# Antibody Fv design against Brockia lithotrophica small, acid-soluble spore protein I

Target sequence: MAPISGTINLRQALEAKLSGATHEELRETIEDAIQSREEMILPGLGYLFEILWKHVDEAERSRILDVLARHFS

Starting design, with VH and VL each numbered sequentially: VH: EVQLVQSGAEVKKPGESLKISCKGSGYSSSSILLGWVRQMPGEGLEWLGIIIAPYDIIKYSPSFQGQVTISVDKSINTAYLHWSSLKASDTAMYFCARSRSILTPDTLELTHYDPWGQGTLVTVSS VL: EIQMTQSPSTLSASVGDRVTITCRASQSVSSKLAWYQQKPGKAPKLLIYKASTLQSGVPSRFSASGSGTEFTLTISGLQPDDFATYYCQQYESLPFAFGQGTKVEIK

The predicted pose of the binder on its target:
């Protein structure tokens, strides 16, 4: 049997963890990660944001940016 | 400072169940990245498996797959090693150890073990 | 699975000696190799990681080198505290694997 890398692909791990997740399960996962401030899950939040960013239209992207810009103003 | 404190020594008979624990302190339950290592009397170290709790990943050595269960209770920062039916050949010292890691946006590289728990001696005899 | 072989299995030495322990991997582990010291009844203690990096608090008489498949741990000027069993461990791939150990005994 071939050895498996000791380096874990975090995107694959998150895909497996969230496979078939309901709207509510996604909410719980996101909120738990934010509340816990887990270092190891932070790249996972980044990946979820990347998925979101790639799959929403420009109007949605603009709304997201408005919120972020206001926070950093 | 990170510390791992294991449950006390156990003396059991073949066929009995057993769950031993490894409680962490000095880091959040979000950093539960723990390996289990067996050392049979007078023998070397054997890797049993690892749990990466934030991603619900548990990996077992093929030699131990199906013979023991690794689990975690995040609420009390505690990992477990569980046998449903002990055998005399399970007699050994069992260590938990914290796997260090290197994190990037895409990967978690598992590295060496530091620190180690103090060990739990499990004796299984008739 | 990657096999790790240490040599020698047992080594007799005197205080002050230079001791070298060899660890060989069945396939490349690049520099993903650690060395541990274990005394009877105690947990292993990390000495070296990433093939040659000395863990904080470990005496400078410990050193290590190697990459790929051949690795060495050297103790220069053996002290009474160094009589123990030493293990190498690869962390390149799962399952992780330890060498069978090298017991360093007083001559």
């Amino acid at each position: 049997m071939a050895p498996i890398s000791g380096t874990i692909n975090l995107r694959q791990a998150l895909e497996a963890k969230l496979s078939g997740a309901t709207h509510e399960e996604l909410r719980e996962t996101i909120e738990d990660a934010i509340q816990s401030r887990e270092e190891m899950i932070l790249p996972g939040l980044g990946y979820l944001f990347e998925i979101l960013w790639k799959h929403v239209d420009e109007a949605e992207r603009s709304r997201i940016l408005d919120v972020l810009a206001r926070h950093f103003s | 400072e990170v510390q791992l404190v294991q449950s006390g020594a156990e003396v059991k008979k073949p066929g009995e169940s057993l769950k031993i624990s490894c409680k962490g302190s000095g880091y959040s339950s979000s950093s539960i990245l723990l390996g289990w290592v067996r050392q049979m009397p007078g023998e070397g170290l054997e890797w049993l498996g690892i749990i990466i709790a934030p991603y619900d990943i548990i990996k077992y050595s093929p030699s131990f797959q199906g013979q023991v269960t690794i689990s975690v209770d995040k609420s009390i920062n505690t990992a477990y090693l569980h046998w449903s039916s002990l055998k005399a050949s399970d007699t050994a010292m069992y260590f938990c150890a914290r796997s260090r890691s290197i994190l990037t946006p895409d990967t978690l590289e598992l590295t060496h073990y530091d620190p180690w728990g103090q060990g739990t001696l499990v004796t299984v005899s008739s | 699975e990657i096999q790790m072989t240490q040599s020698p299995s047992t080594l007799s030495a005197s205080v002050g000696d230079r001791v070298t322990i060899t660890c060989r991997a069945s396939q490349s582990v690049s520099s993903k190799l650690a060395w541990y010291q274990q005394k009877p009844g105690k947990a292993p203690k990390l000495l070296i990681y990433k093939a040659s990096t000395l863990q904080s608090g470990v005496p400078s008489r410990f050193s290590a080198s190697g990459s790929g498949t051949e690795f060495t741990l050297t103790i220069s000027g053996l002290q009474p505290d160094d009589f123990a069993t030493y293990y190498c461990q690869q962390y390149e791939s799962l399952p992780f694997a330890f060498g069978q150990g090298t017991k360093v005994e007083i001559k």

All structures here were modelled rather than measured, so every effect on binding is a prediction.

## Step 1: VH P105A and VL F96L

VH P105, in CDR-H3, grazed target L10 and P43, while VL F96, in CDR-L3, grazed target G6. Together, the substitutions had a strongly negative predicted effect and were dropped. No reliable complex emerged. Such light contacts do not explain the loss, though either ring may have supported its loop's shape.

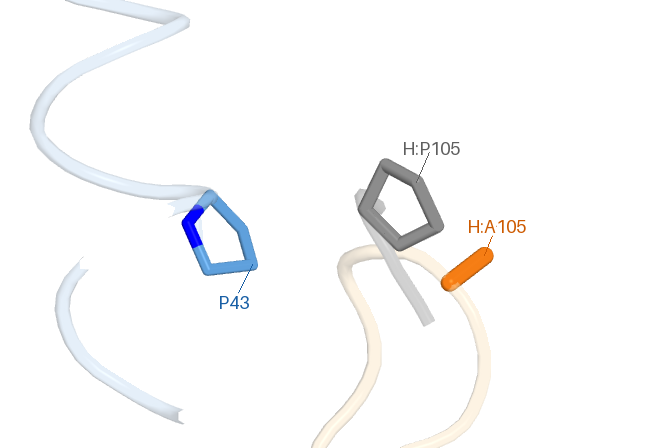
VH P105A near target P43, with the old side chain gray, the new one orange and target residues blue. Dashes in these pictures mark polar contacts in a single prediction; the text counts only contacts that most of the models share.

## Step 2: VH S31G and L108I

VH S31, in CDR-H1, brushed target M40. VH L108, in CDR-H3, made a backbone hydrogen bond with target I8 and lay against L10 and M40. Predicted binding was essentially unchanged, and neither substitution was kept. VH G31 lightly touched target E38 and M40, and VH I108 preserved the leucine's contacts, as might be expected of a similarly sized hydrophobic residue.

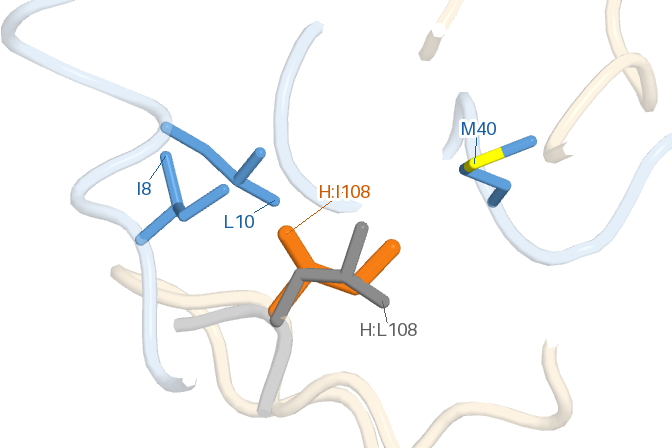
VH L108I beside target I8, L10 and M40.

## Step 3: VH D106E

VH D106, in CDR-H3, formed a backbone hydrogen bond with target L10 and a salt bridge with R11. The variant performed about equally in silico, so the working design stayed as it was. Glutamate retained the backbone bond but lost the salt bridge, suggesting that this charge pair contributed little.

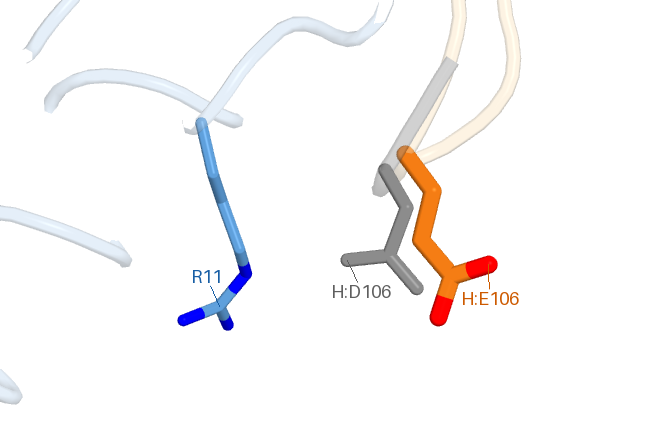
VH D106E beside target R11.

## Step 4: VH L110N

VH L110, in CDR-H3, was hydrogen-bonded backbone to backbone with target G6. Predicted binding was sharply reduced, and the leucine stayed. The variant could not be placed on the target with confidence. Asparagine offers the same backbone groups, so the hydrophobic side chain probably helped hold the loop in position.

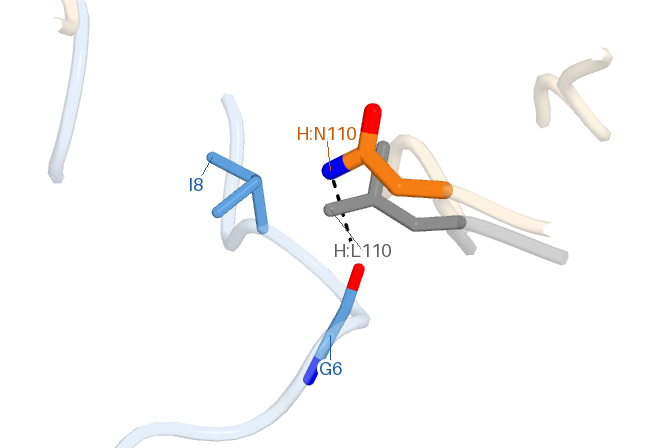
VH L110N near target G6 and I8.

## Step 5: VH P54A, VH D106E and VL S93Y

VH P54, in CDR-H2, hydrogen-bonded through its backbone to target K17 and rested on M40. VH D106 engaged target L10 and R11, and VL S93, in CDR-L3, rested on target P3. The combination was predicted to bind more tightly and became the working design.

VH A54 kept the proline's contacts, VH E106 again lacked the salt bridge, and VL Y93 covered target I4 as well as P3. Since D106E alone had been neutral, the gain more likely involved the other substitutions, perhaps through the tyrosine's larger nonpolar surface.

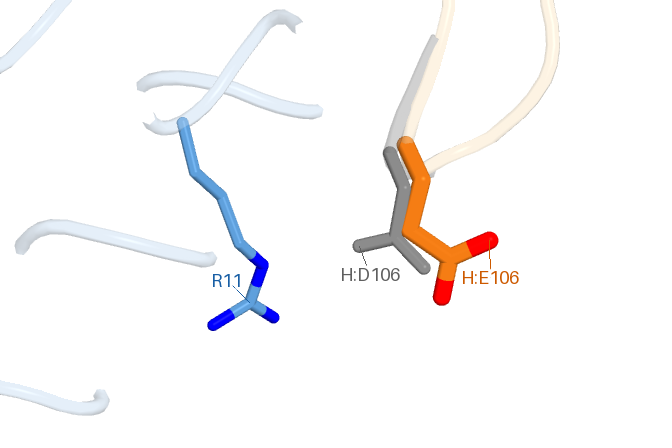
VH D106E next to target R11.

## Step 6: VH T104I, VH E106Y and VL Y93M

VH T104, in CDR-H3, skimmed target L10 and P43. VH E106 held the backbone bond to target L10, and VL Y93 covered target P3 and I4. This set badly underperformed in silico and was discarded. No dependable binding arrangement was found. Bulkier CDR-H3 residues may have crowded the target helices, or the VL aromatic ring may have been missed.

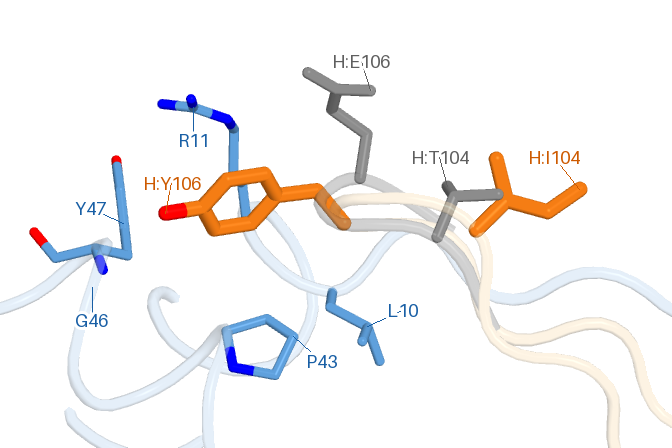
VH E106Y and T104I near target L10, R11, P43, G46 and Y47.

## Step 7: VH S30R, VH I57K and VL Y93S

VH S30, in CDR-H1, lay against target E38, and VH I57, in CDR-H2, grazed target I8 and A13. VL Y93 still covered target P3 and I4. The predicted effect was strongly negative, and nothing was carried forward. The modelled complex was too uncertain to interpret. Serine at VL 93 had been tolerated in the starting design, casting more suspicion on the long, positively charged replacements.

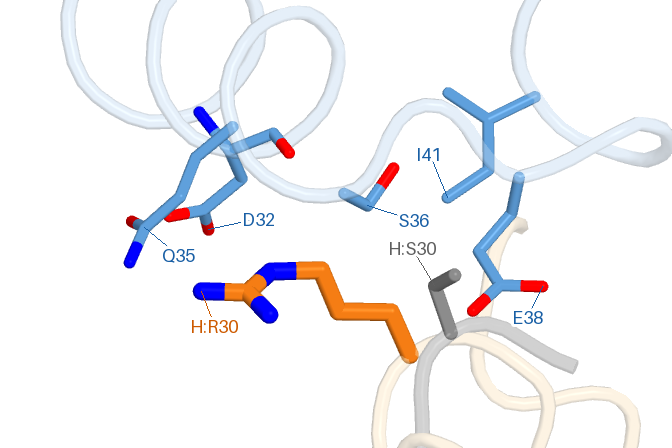
VH S30R near target D32, Q35, S36, E38 and I41.

## Step 8: VH L103N

VH L103, in CDR-H3, sat against target E39, M40 and P43. The variant was predicted to bind more weakly, so leucine was retained. Asparagine stayed against target E39 and hydrogen-bonded to its backbone, but lost M40 and P43. The new polar bond apparently did not repay the lost hydrophobic contact.

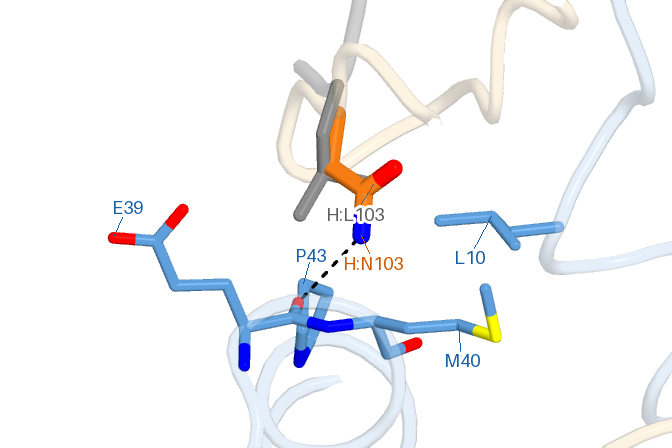
VH L103N among target L10, E39, M40 and P43.

## Step 9: VH L33G

VH L33, in CDR-H1, touched target M40 only lightly in the working design. Predicted binding was reduced, and the substitution was dropped. Glycine made no consistent target contact, and VH S28 and L110 lost packing against target E38 and G6, respectively, although L110 gained I8. The leucine may have braced the binding loops as well as covering the methionine.

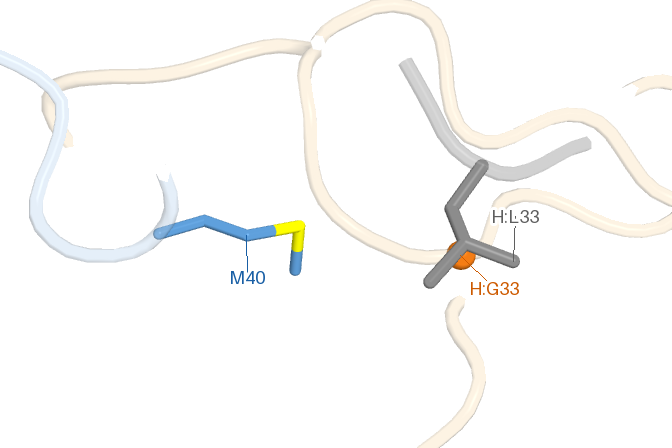
VH L33G near target M40.

## Step 10: VH I57V, S101G and P105M

All three original residues made glancing contacts: VH I57 with target I8 and A13, VH S101 (CDR-H3) with target M40, and VH P105 with target L10 and P43. The variant outperformed the working design in silico and replaced it.

VH V57 brushed target A13, VH G101 had no persistent contact, and VH M105 brushed target R11 and P43. Elsewhere, VH Y55 gained packing against target M40 and a hydrogen bond to the G44 backbone, and VH I52 met target I8, while VH D56 lost its salt bridge with target K17. The benefit may have come from neighbours settling into place, though no single substitution can be credited.

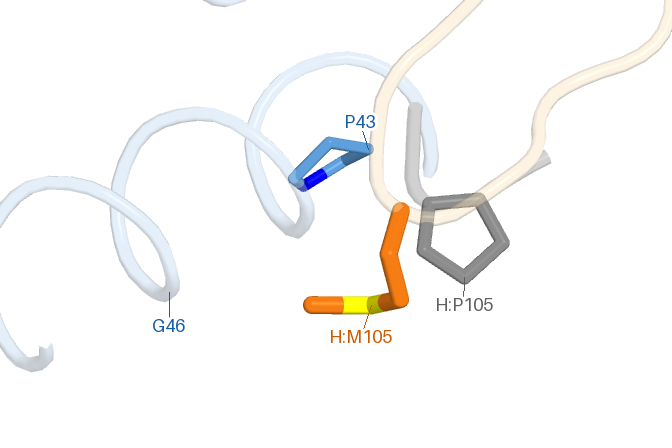
VH P105M near target P43 and G46.

## Step 11: VH A53L, E106D and T111H

VH A53 (CDR-H2) and T111 (CDR-H3) had no regular target contacts. VH E106 bonded to the target L10 backbone and leaned on R11. Predicted binding was greatly reduced, and the set was discarded. VH D106 restored the salt bridge with target R11, VH L53 grazed target K17, and VH H111 made no lasting contact. VH S28 and S31 lost their hydrogen bonds to target E38, suggesting that CDR-H1 had shifted.

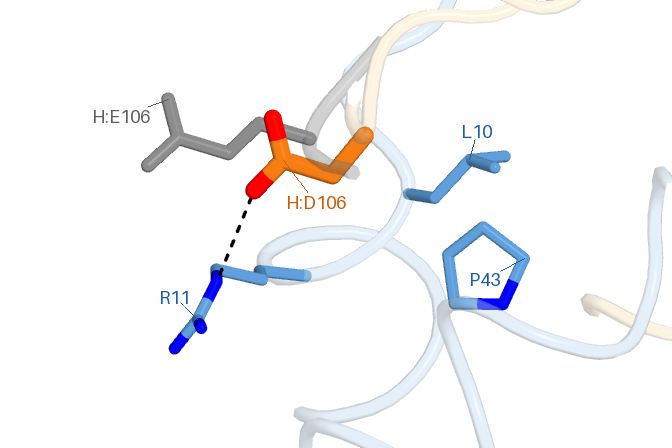
VH E106D near target L10, R11 and P43.

## Step 12: VH S30T, E106D and T111H

VH S30 rested on target E38, VH E106 engaged target L10 and R11, and VH T111 had no regular partner. The variant was predicted to bind much more weakly and was not kept. VH T30 instead met target S36 and I41, hydrogen-bonding to the serine. The salt bridge with target R11 returned, but VH S28 again lost its hydrogen bond to target E38.

Steps 11 and 12 shared E106D and T111H. Because aspartate and glutamate had performed alike in step 3, the histidine is the likelier culprit, perhaps by distorting CDR-H3, but it was never tested alone.

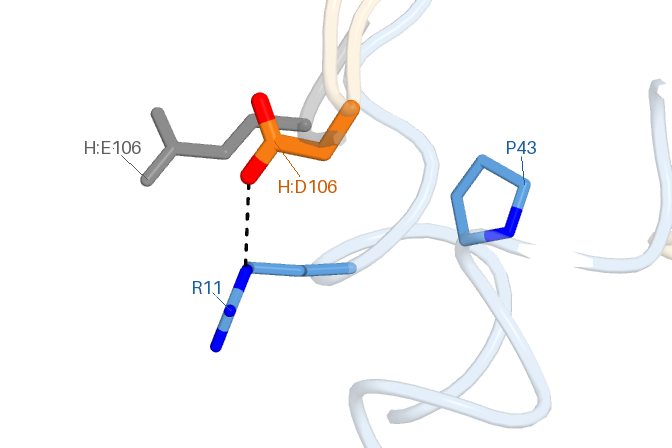
VH E106D near target R11 and P43.

## Step 13: VH A53N

VH A53 had no sustained contact with the target. The predicted effect of asparagine was positive, and it entered the working design. It made no consistent contact either, so the benefit was probably indirect. Framework VH K74 no longer sat close to the like-charged target K17, possibly easing repulsion, and VL E1 gained a backbone hydrogen bond with target M1.

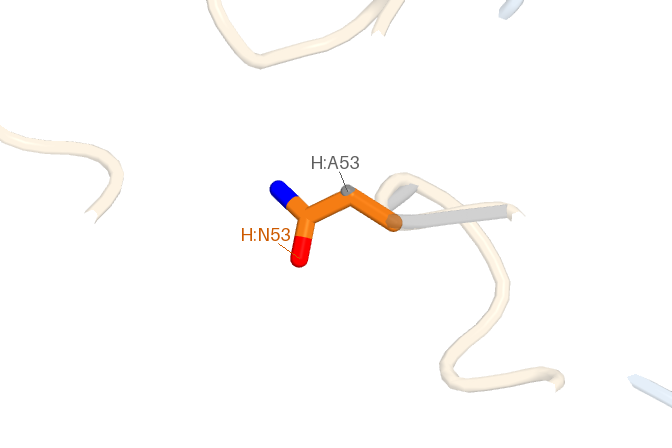
VH A53N, with no target residue close enough to be drawn.

## Step 14: VH S30P, Y55F and L103Y

VH S30 lay against target E38, and VH L103 against target E39 and M40. VH Y55, in CDR-H2, nestled among target L10, L14, M40 and G44, hydrogen-bonding to the backbones of the last two. The combination underperformed by a wide margin in silico and was dropped.

Lacking the hydroxyl, VH F55 lost those bonds and contacted only target L10 and A13. VH P30 met target D32 and S36, VH S28 left target E38, and VH Y103 added target L10. Losing the tyrosine's polar anchor and the CDR-H1 hold on E38 could both have contributed.

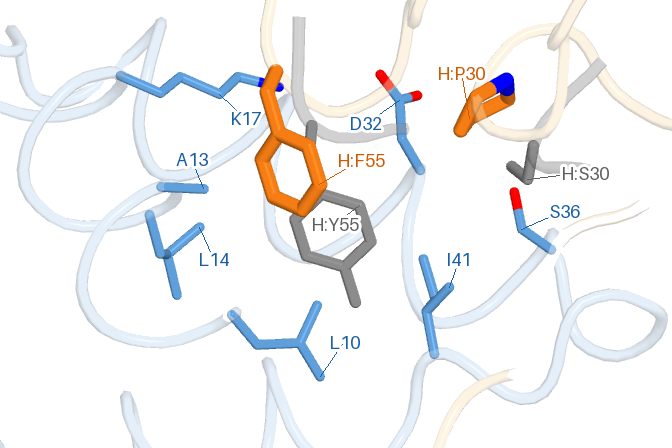
VH Y55F and S30P near target L10, A13, L14, K17, D32, S36 and I41.

## Step 15: VH S99D and L108I

VH S99, in CDR-H3, had no stable target contact. VH L108 bonded to the target I8 backbone and lay against L10 and M40. Predicted binding was improved, and both substitutions were kept. VH I108 preserved those interactions and added packing against target I8, as did VH V57, while VH D99 still had no target partner. L108I had brought no gain alongside S31G in step 2, so the benefit may have depended on the aspartate or on intervening substitutions.

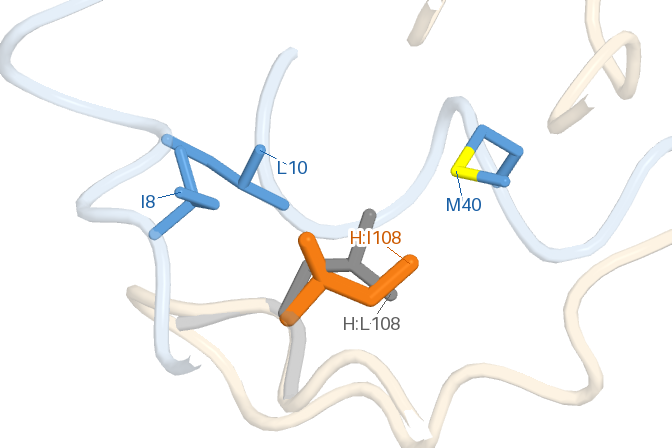
VH L108I among target I8, L10 and M40.

## The final design and what the target wants

The step 15 design was the best overall, with a confidently modelled interface and much tighter predicted binding than the start. It carried VH A53N, P54A, I57V, S99D, S101G, P105M, D106E and L108I, plus VL S93Y.

Final design: VH: EVQLVQSGAEVKKPGESLKISCKGSGYSSSSILLGWVRQMPGEGLEWLGIIINAYDVIKYSPSFQGQVTISVDKSINTAYLHWSSLKASDTAMYFCARDRGILTMETIELTHYDPWGQGTLVTVSS VL: EIQMTQSPSTLSASVGDRVTITCRASQSVSSKLAWYQQKPGKAPKLLIYKASTLQSGVPSRFSASGSGTEFTLTISGLQPDDFATYYCQQYEYLPFAFGQGTKVEIK

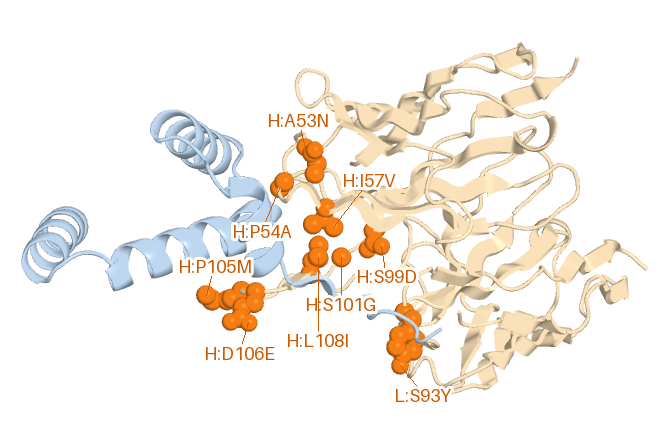
The final complex, with the target pale blue, the binder pale orange and side chains that differ from the start as orange spheres.

The predictions favor a binder that pairs backbone to backbone with the target's N-terminal stretch: VL L94 with I4, VL E92 and VH L110 with G6, VH I108 with I8, and VH E106 with L10. Around these bonds, they favor hydrophobic side chains at VH 33, 103, 108 and 110, covering target I8, L10 and M40. Glycine at VH 33 and asparagine at VH 103 or 110 each reduced predicted binding on their own.

Other preferences were less firmly established because they came from combined substitutions. These were tyrosine at VH 55 to reach the target M40 and G44 backbones, serines at VH 28, 30 and 31 around target E38, and tyrosine at VL 93 over target P3 and I4. Either acidic residue suited VH 106. The final glutamate did form a salt bridge with target R11, but that pairing never tracked improvement.

Away from direct contact, the predictions favor asparagine over alanine at VH 53. More tentatively, they argue against histidine at VH 111 and long basic side chains at VH 30 and 57.